Scientist: The surface this nanobody covers is a mostly helical patch on an EthD family reductase, with hydrophobic side chains flanked by charged ones.

The target sequence is MIKLSVLYPNVPGGRFDLDYYRRHHLALLKARLGDACKGYVVCAGVSGLERDSAAPYVATCELLFDSREAFEQAFLPHGPAFRADHPNYTDIAPVRMVSEVVG

The starting nanobody is EVQLVESGGGLVQAGGSLRLSCVASGITLSLHGLAWYRQPPGNERDWVATIVGEKAKYADSVKGRFTVSRDNAKNTLYLQMNSLEPEDTATYYCWDFYREIWGQGTLVTVSS

Predicted complex (target, then binder):
């Protein structure tokens, strides 16, 4: 099982419209990815763990897939559409990674 | 620097065939994250075909007429287009999911 992580860094002056993301972008992801995506976790950053520290990310999105091939097959027909929605909810460049679930 | 270069486009009569190439050039290449898209005149870019591992997928409008393949030794993605129709007229692009980059495109014009 693999996980795609999309992490939006907490940058000065960065815009992230969580309401739009929840109502529109997440709906777009669910409609296009369908059953290929086995799980969605979307979080808003609350704080860092250090005293008086801000969360390192304002928002995170994590998606689960059965395999690297399932992930690629699901995204390749729709990637540009997901990217085109980006300015509607943020101007923050995300950090993205693919991980294998080992626990 | 990674670049995608499409080639093989041109003018063809309806019913004809063309083979498009997308060569990925640069330091490190991954062909698993490449797809074919096309942009008809005055329209948005539409997905055409993907190959992941040995499994190809196609948009309904091209299924049975187009075949996607790759040659990993040449870092090249191919699109064989048969039984071309005027509606296939478009600029054809390859797109890299992981780097989120497009090629410059290659124009295919299908005359009736």

Colleague: We number each chain sequentially, without an antibody scheme. Every structure and effect here is a computer prediction, unconfirmed by experiment. Each mutant is compared with the template, the best design so far.

Scientist: What's your estimate of whether K57H, in the binder's CDR2, strengthens, weakens or preserves binding?

Colleague: It weakens it greatly, by this estimate. Histidine keeps lysine's packing against target Q73 and adds a hydrogen bond, while binder K55 loses its backbone hydrogen bond to Q73. That exchange doesn't readily explain so large a drop.

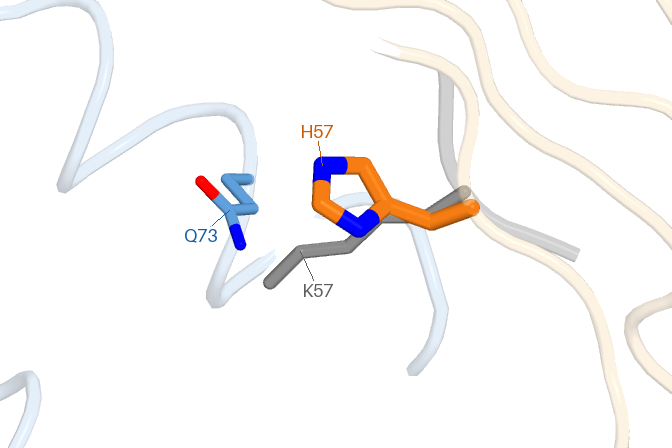
K57H beside target Q73, with the old side chain gray, the new one orange and target residues blue. Throughout, dashed lines are the polar contacts of just the one model drawn; only those that persist from model to model count as bonds in the text.

Scientist: Does V52N, also in CDR2, sacrifice binding strength?

Colleague: Yes, a great deal, as predicted. Valine rests against target E69, E72 and Q73, whereas asparagine only grazes the latter two. The binder shifts, losing its K55 bond and the packing of its A35 and W95 on target L76. Valine's compact, nonpolar shape probably helps seat it.

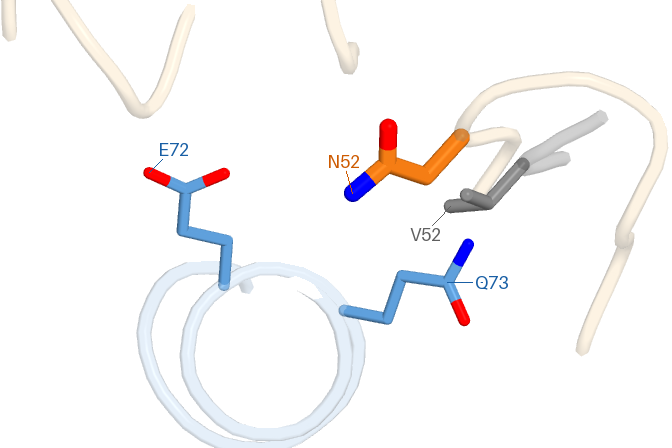
V52N near target E72 and Q73, with the old binder superimposed on the new pose.

Scientist: Does K57R, with Y98W in CDR3, leave the target bound more firmly?

Colleague: No, less firmly, in the prediction. Arginine still lies against target Q73 and bonds to its backbone. Tryptophan retains tyrosine's packing and its bond to target E72, and reaches target V98, but hydrogen bonds to target R68 and R96 disappear. Those losses may matter, though either mutation could be responsible.

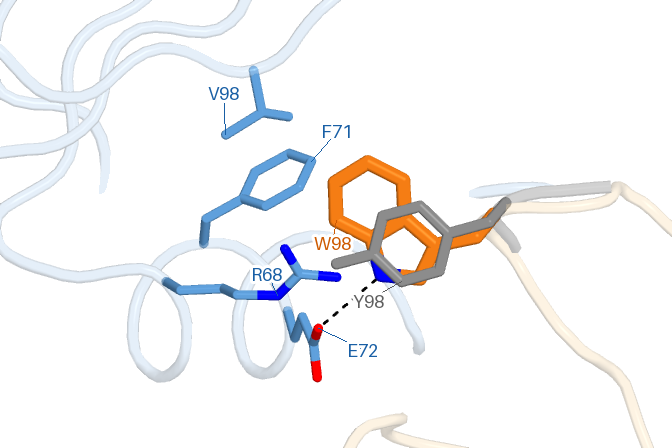
Y98W among target R68, F71, E72 and V98.

Scientist: How would you estimate the effect of A35V, in CDR1?

Colleague: It weakens binding, by this estimate. Both side chains touch target L76. Binder F97 gains contact with target G79, but binder W95 leaves L76, and binder Y98 stops packing against target R68 and F71. The extra bulk seems to displace its neighbors.

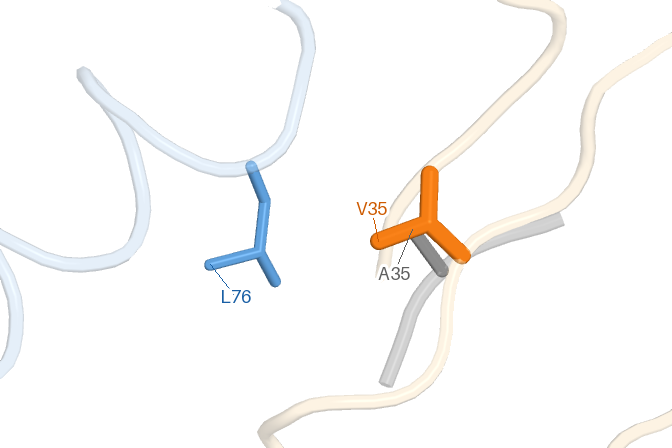
A35V next to target L76.

Scientist: Does K57N cost any strength?

Colleague: No, predicted strength is about the same, and the template stays. Asparagine hardly reaches target Q73, and binder K55's backbone bond goes. Lysine's packing therefore looks dispensable, and losing that same bond can't by itself explain the histidine result.

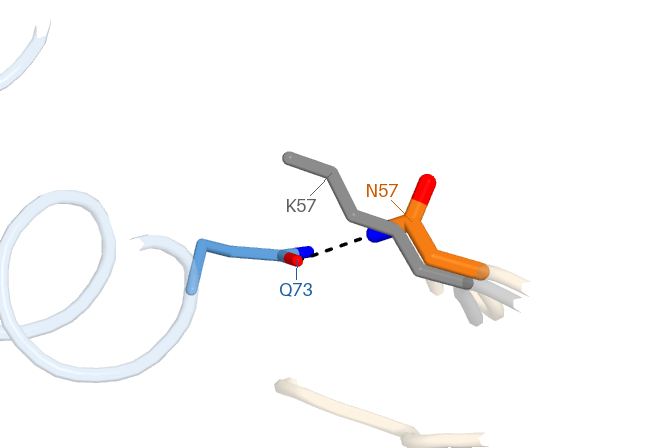
K57N beside target Q73.

Scientist: Is the target held more firmly with F97E and Y98H together in CDR3?

Colleague: No, far less firmly, by prediction, with no reliable placement of the binder. In the template, phenylalanine nestles against target F71, F75 and L76, while tyrosine bonds to target R68, E72 and R96. Burying a charge in that oily patch is probably costly, but the two effects can't be separated.

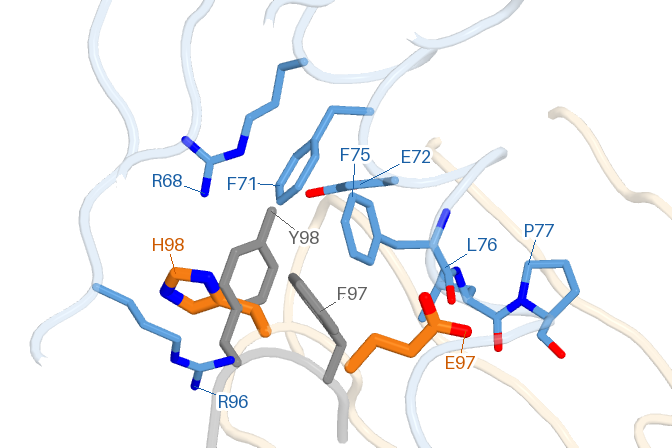
F97E and Y98H superimposed on the template's pose, near target R68, F71, E72, F75, L76 and R96.

Scientist: Would you expect V52Y to strengthen, weaken or preserve binding?

Colleague: It's expected to weaken it sharply, and the binder's position becomes uncertain. Tyrosine may be too large for valine's place against target E69, E72 and Q73. Together with asparagine, this suggests that both size and character matter here.

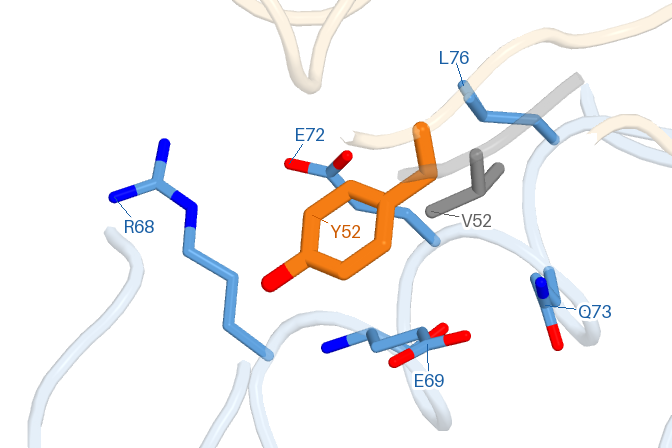
V52Y among target R68, E69, E72, Q73 and L76.

Scientist: Does G33D, in CDR1, give up strength?

Colleague: Yes, the predicted loss is large, and no dependable arrangement emerges. Glycine just brushes target E72 and L76. Aspartate would put a negative charge beside a glutamate and a leucine, which plausibly suits neither.

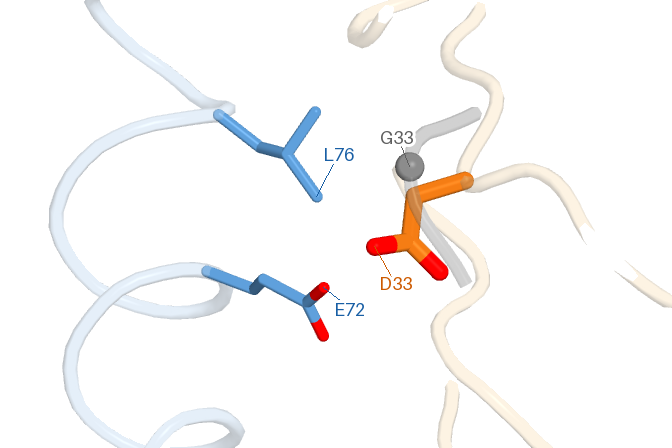
G33D near target E72 and L76.

Scientist: I'm curious whether H32T, next door, gives a firmer hold.

Colleague: Yes, firmer, as modelled, so it becomes the template. Histidine only skims target E72, and threonine makes no lasting contact. Binder T50 gains a hydrogen bond to target Q73, while binder Y98 stops packing against target R68. The benefit may be indirect, perhaps through the loop's shape.

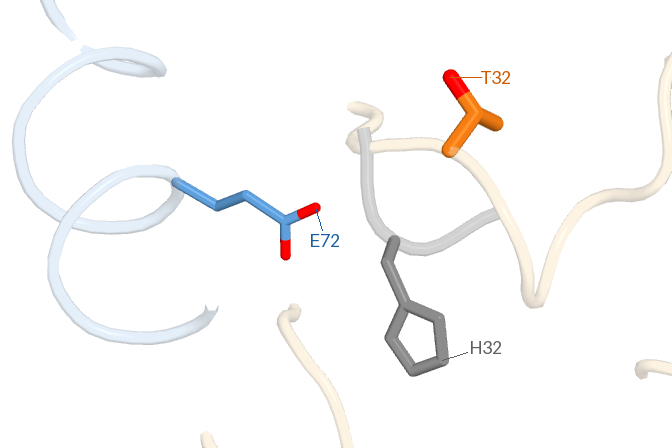
H32T near target E72.

Scientist: What's your estimate for G33Y on this template?

Colleague: Binding weakens greatly, by this estimate, with no trustworthy placement. Glycine sits just within reach of target L76, so there is probably too little room for an aromatic ring.

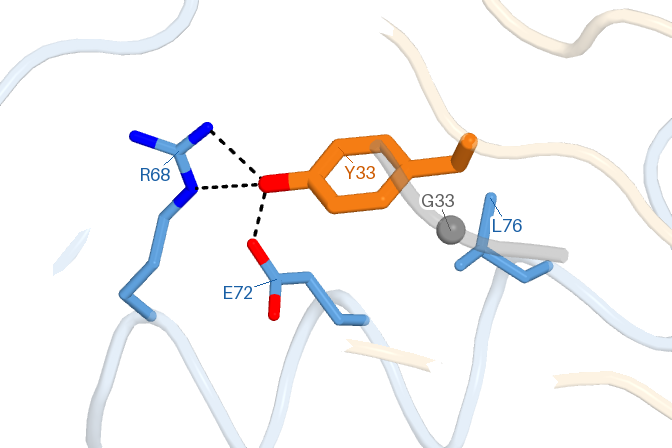
G33Y near target R68, E72 and L76.

Scientist: Do W95L and F97R, both in CDR3, sacrifice strength?

Colleague: Yes, heavily, in the prediction, and the complex has no settled arrangement. The template's tryptophan covers target G79 and P80, and its phenylalanine meets target F71, F75 and L76. Leucine offers less surface and arginine brings charge to a hydrophobic patch. Either could hurt.

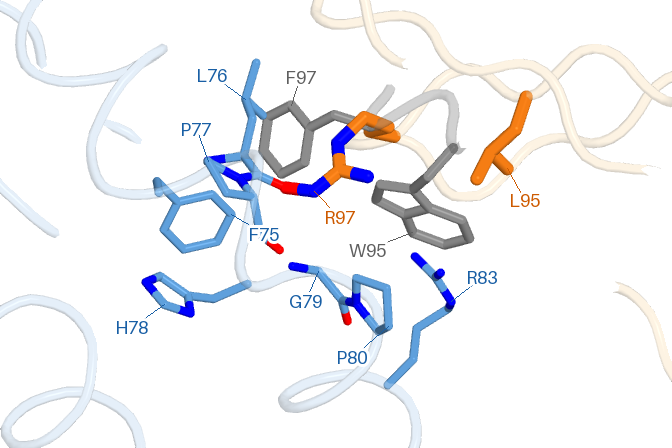
W95L and F97R along target residues F75 through P80 and R83.

Scientist: Does E100Q, further along CDR3, tighten the hold?

Colleague: No, the predicted hold is about as firm, so we keep glutamate. Its salt bridges to target R83 and R96 give way to glutamine packing against R83, and binder T50's bond to target Q73 goes. Those bridges may add little, as is common when water competes for the charges.

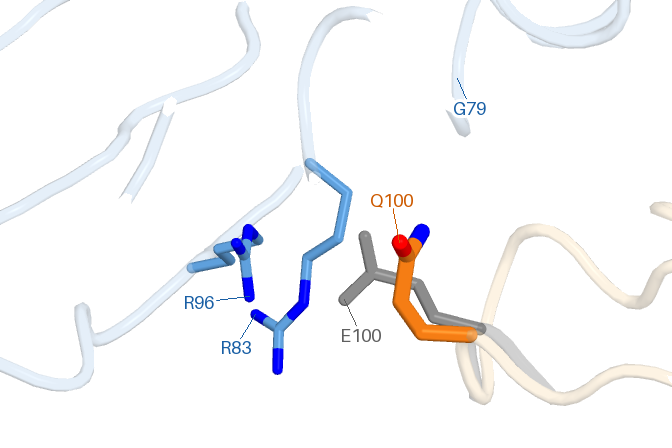
E100Q near target G79, R83 and R96.

Scientist: How do you estimate L29V in CDR1 combined with K55S in CDR2?

Colleague: The pair strengthens binding, by this estimate, and both enter the template. Neither leucine nor valine has a lasting target contact. Serine keeps lysine's bond to target Q73, which uses the backbone, while binder T50's bond to Q73 is lost. The contacts don't explain the gain, and neither mutation can take sole credit.

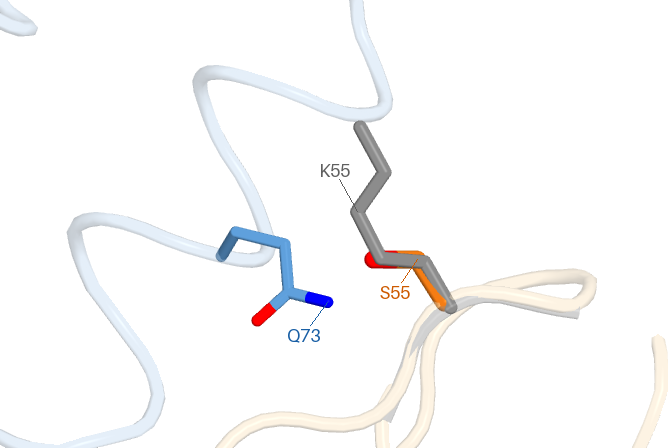
K55S beside target Q73.

Scientist: Does F97W cost strength?

Colleague: Yes, a lot of predicted strength. Tryptophan touches the same target F71, F75 and L76 as phenylalanine, and binder S55 even gains a hydrogen bond to target E69. The contacts leave the drop unexplained, though the larger ring may fit less comfortably.

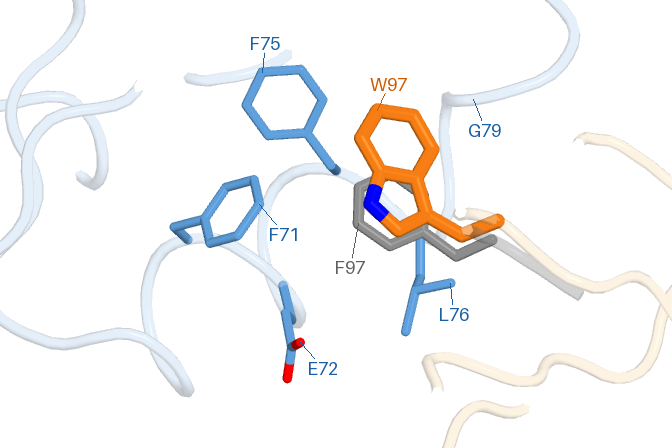
F97W among target F71, E72, F75, L76 and G79.

Scientist: Is the target bound more firmly with L34F, in CDR1?

Colleague: No, less firmly, as modelled. Either side chain makes only glancing contact with target L76, and binder T50 gains a bond to target Q73 and packing against target P77. This position usually faces a nanobody's core, so the ring may strain the binder itself.

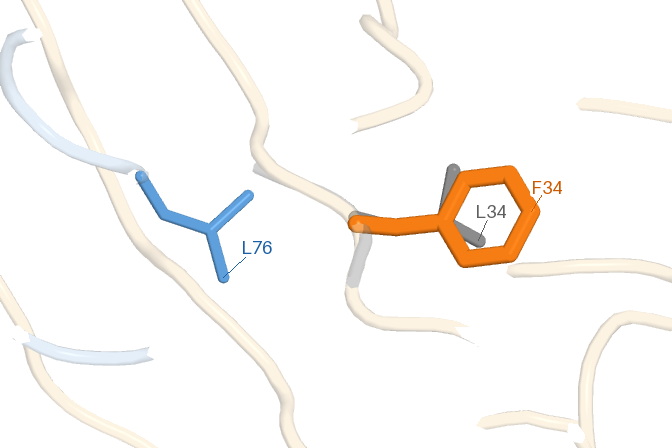
L34F near target L76.

Scientist: Would A56T, in CDR2, strengthen, weaken or preserve binding?

Colleague: It roughly preserves it, by this estimate, and isn't adopted. Alanine has no stable contact, and threonine just grazes target Q73. Binder T50's bond to Q73 appears again, but it accompanies better, worse and unchanged outcomes, so it's a poor guide.

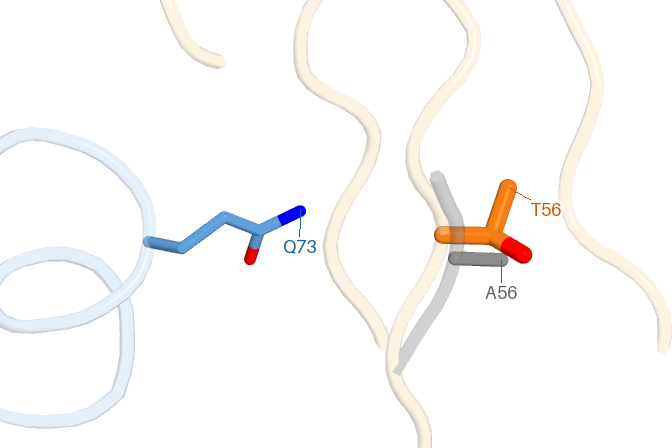
A56T near target Q73.

Scientist: Does G33A sacrifice strength?

Colleague: No, predicted strength improves, and it joins the template. Where glycine scarcely meets target L76, alanine packs against both L76 and target E72. A methyl group seems to fill a small gap that accommodates neither aspartate nor tyrosine.

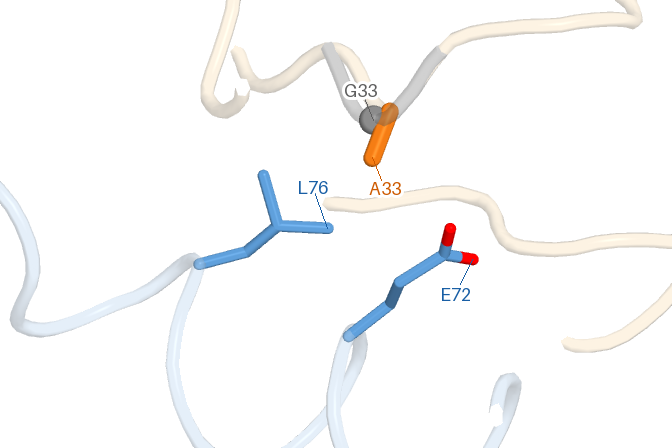
G33A beside target E72 and L76.

Scientist: Which design is best overall?

Colleague: The one carrying L29V, H32T, G33A and K55S. It's predicted to bind far better than the start, with a confidently modelled interface.

Its sequence is EVQLVESGGGLVQAGGSLRLSCVASGITVSLTALAWYRQPPGNERDWVATIVGESAKYADSVKGRFTVSRDNAKNTLYLQMNSLEPEDTATYYCWDFYREIWGQGTLVTVSS

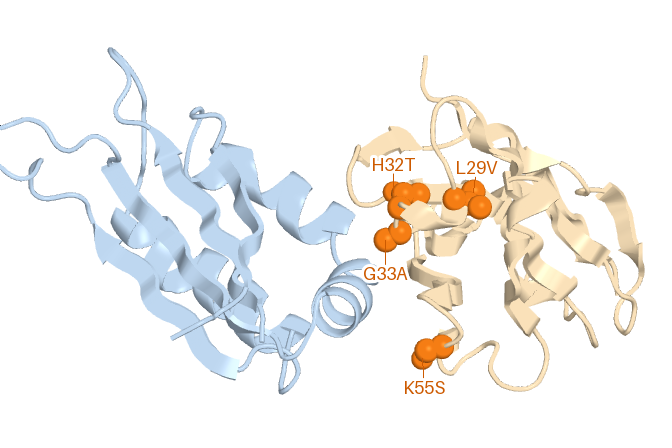
The final complex, with the target pale blue, the binder pale orange and side chains differing from the start as orange spheres.

Scientist: So what does this target want from a binder?

Colleague: The predictions favor a snug, largely nonpolar fit around target L76, supplied by binder A33, A35, T50, W95 and F97. They favor alanine at binder positions 33 and 35, phenylalanine at 97 against target F71 and F75, and compact valine at 52 against target E69, E72 and Q73.

Binder Y98 adds hydrogen bonds to target R68 and E72. It and W95 look worth keeping, though neither is changed alone. In the framework, binder Y37 bonds to the backbone of target L76 and P77, W47 covers target P77, and W102 covers target P80, all untested by mutation.

Toward the edges, the predictions favor threonine at binder position 32 and the pairing of V29 with S55, while tolerating threonine at 56, asparagine at 57 and glutamine at 100. They disfavor histidine at 57, asparagine at 52, aspartate at 33 and probably any charge at 97. Above all, they argue against oversized side chains at binder positions 33, 34, 35, 52 and 97, even when the mutant gains a hydrogen bond elsewhere.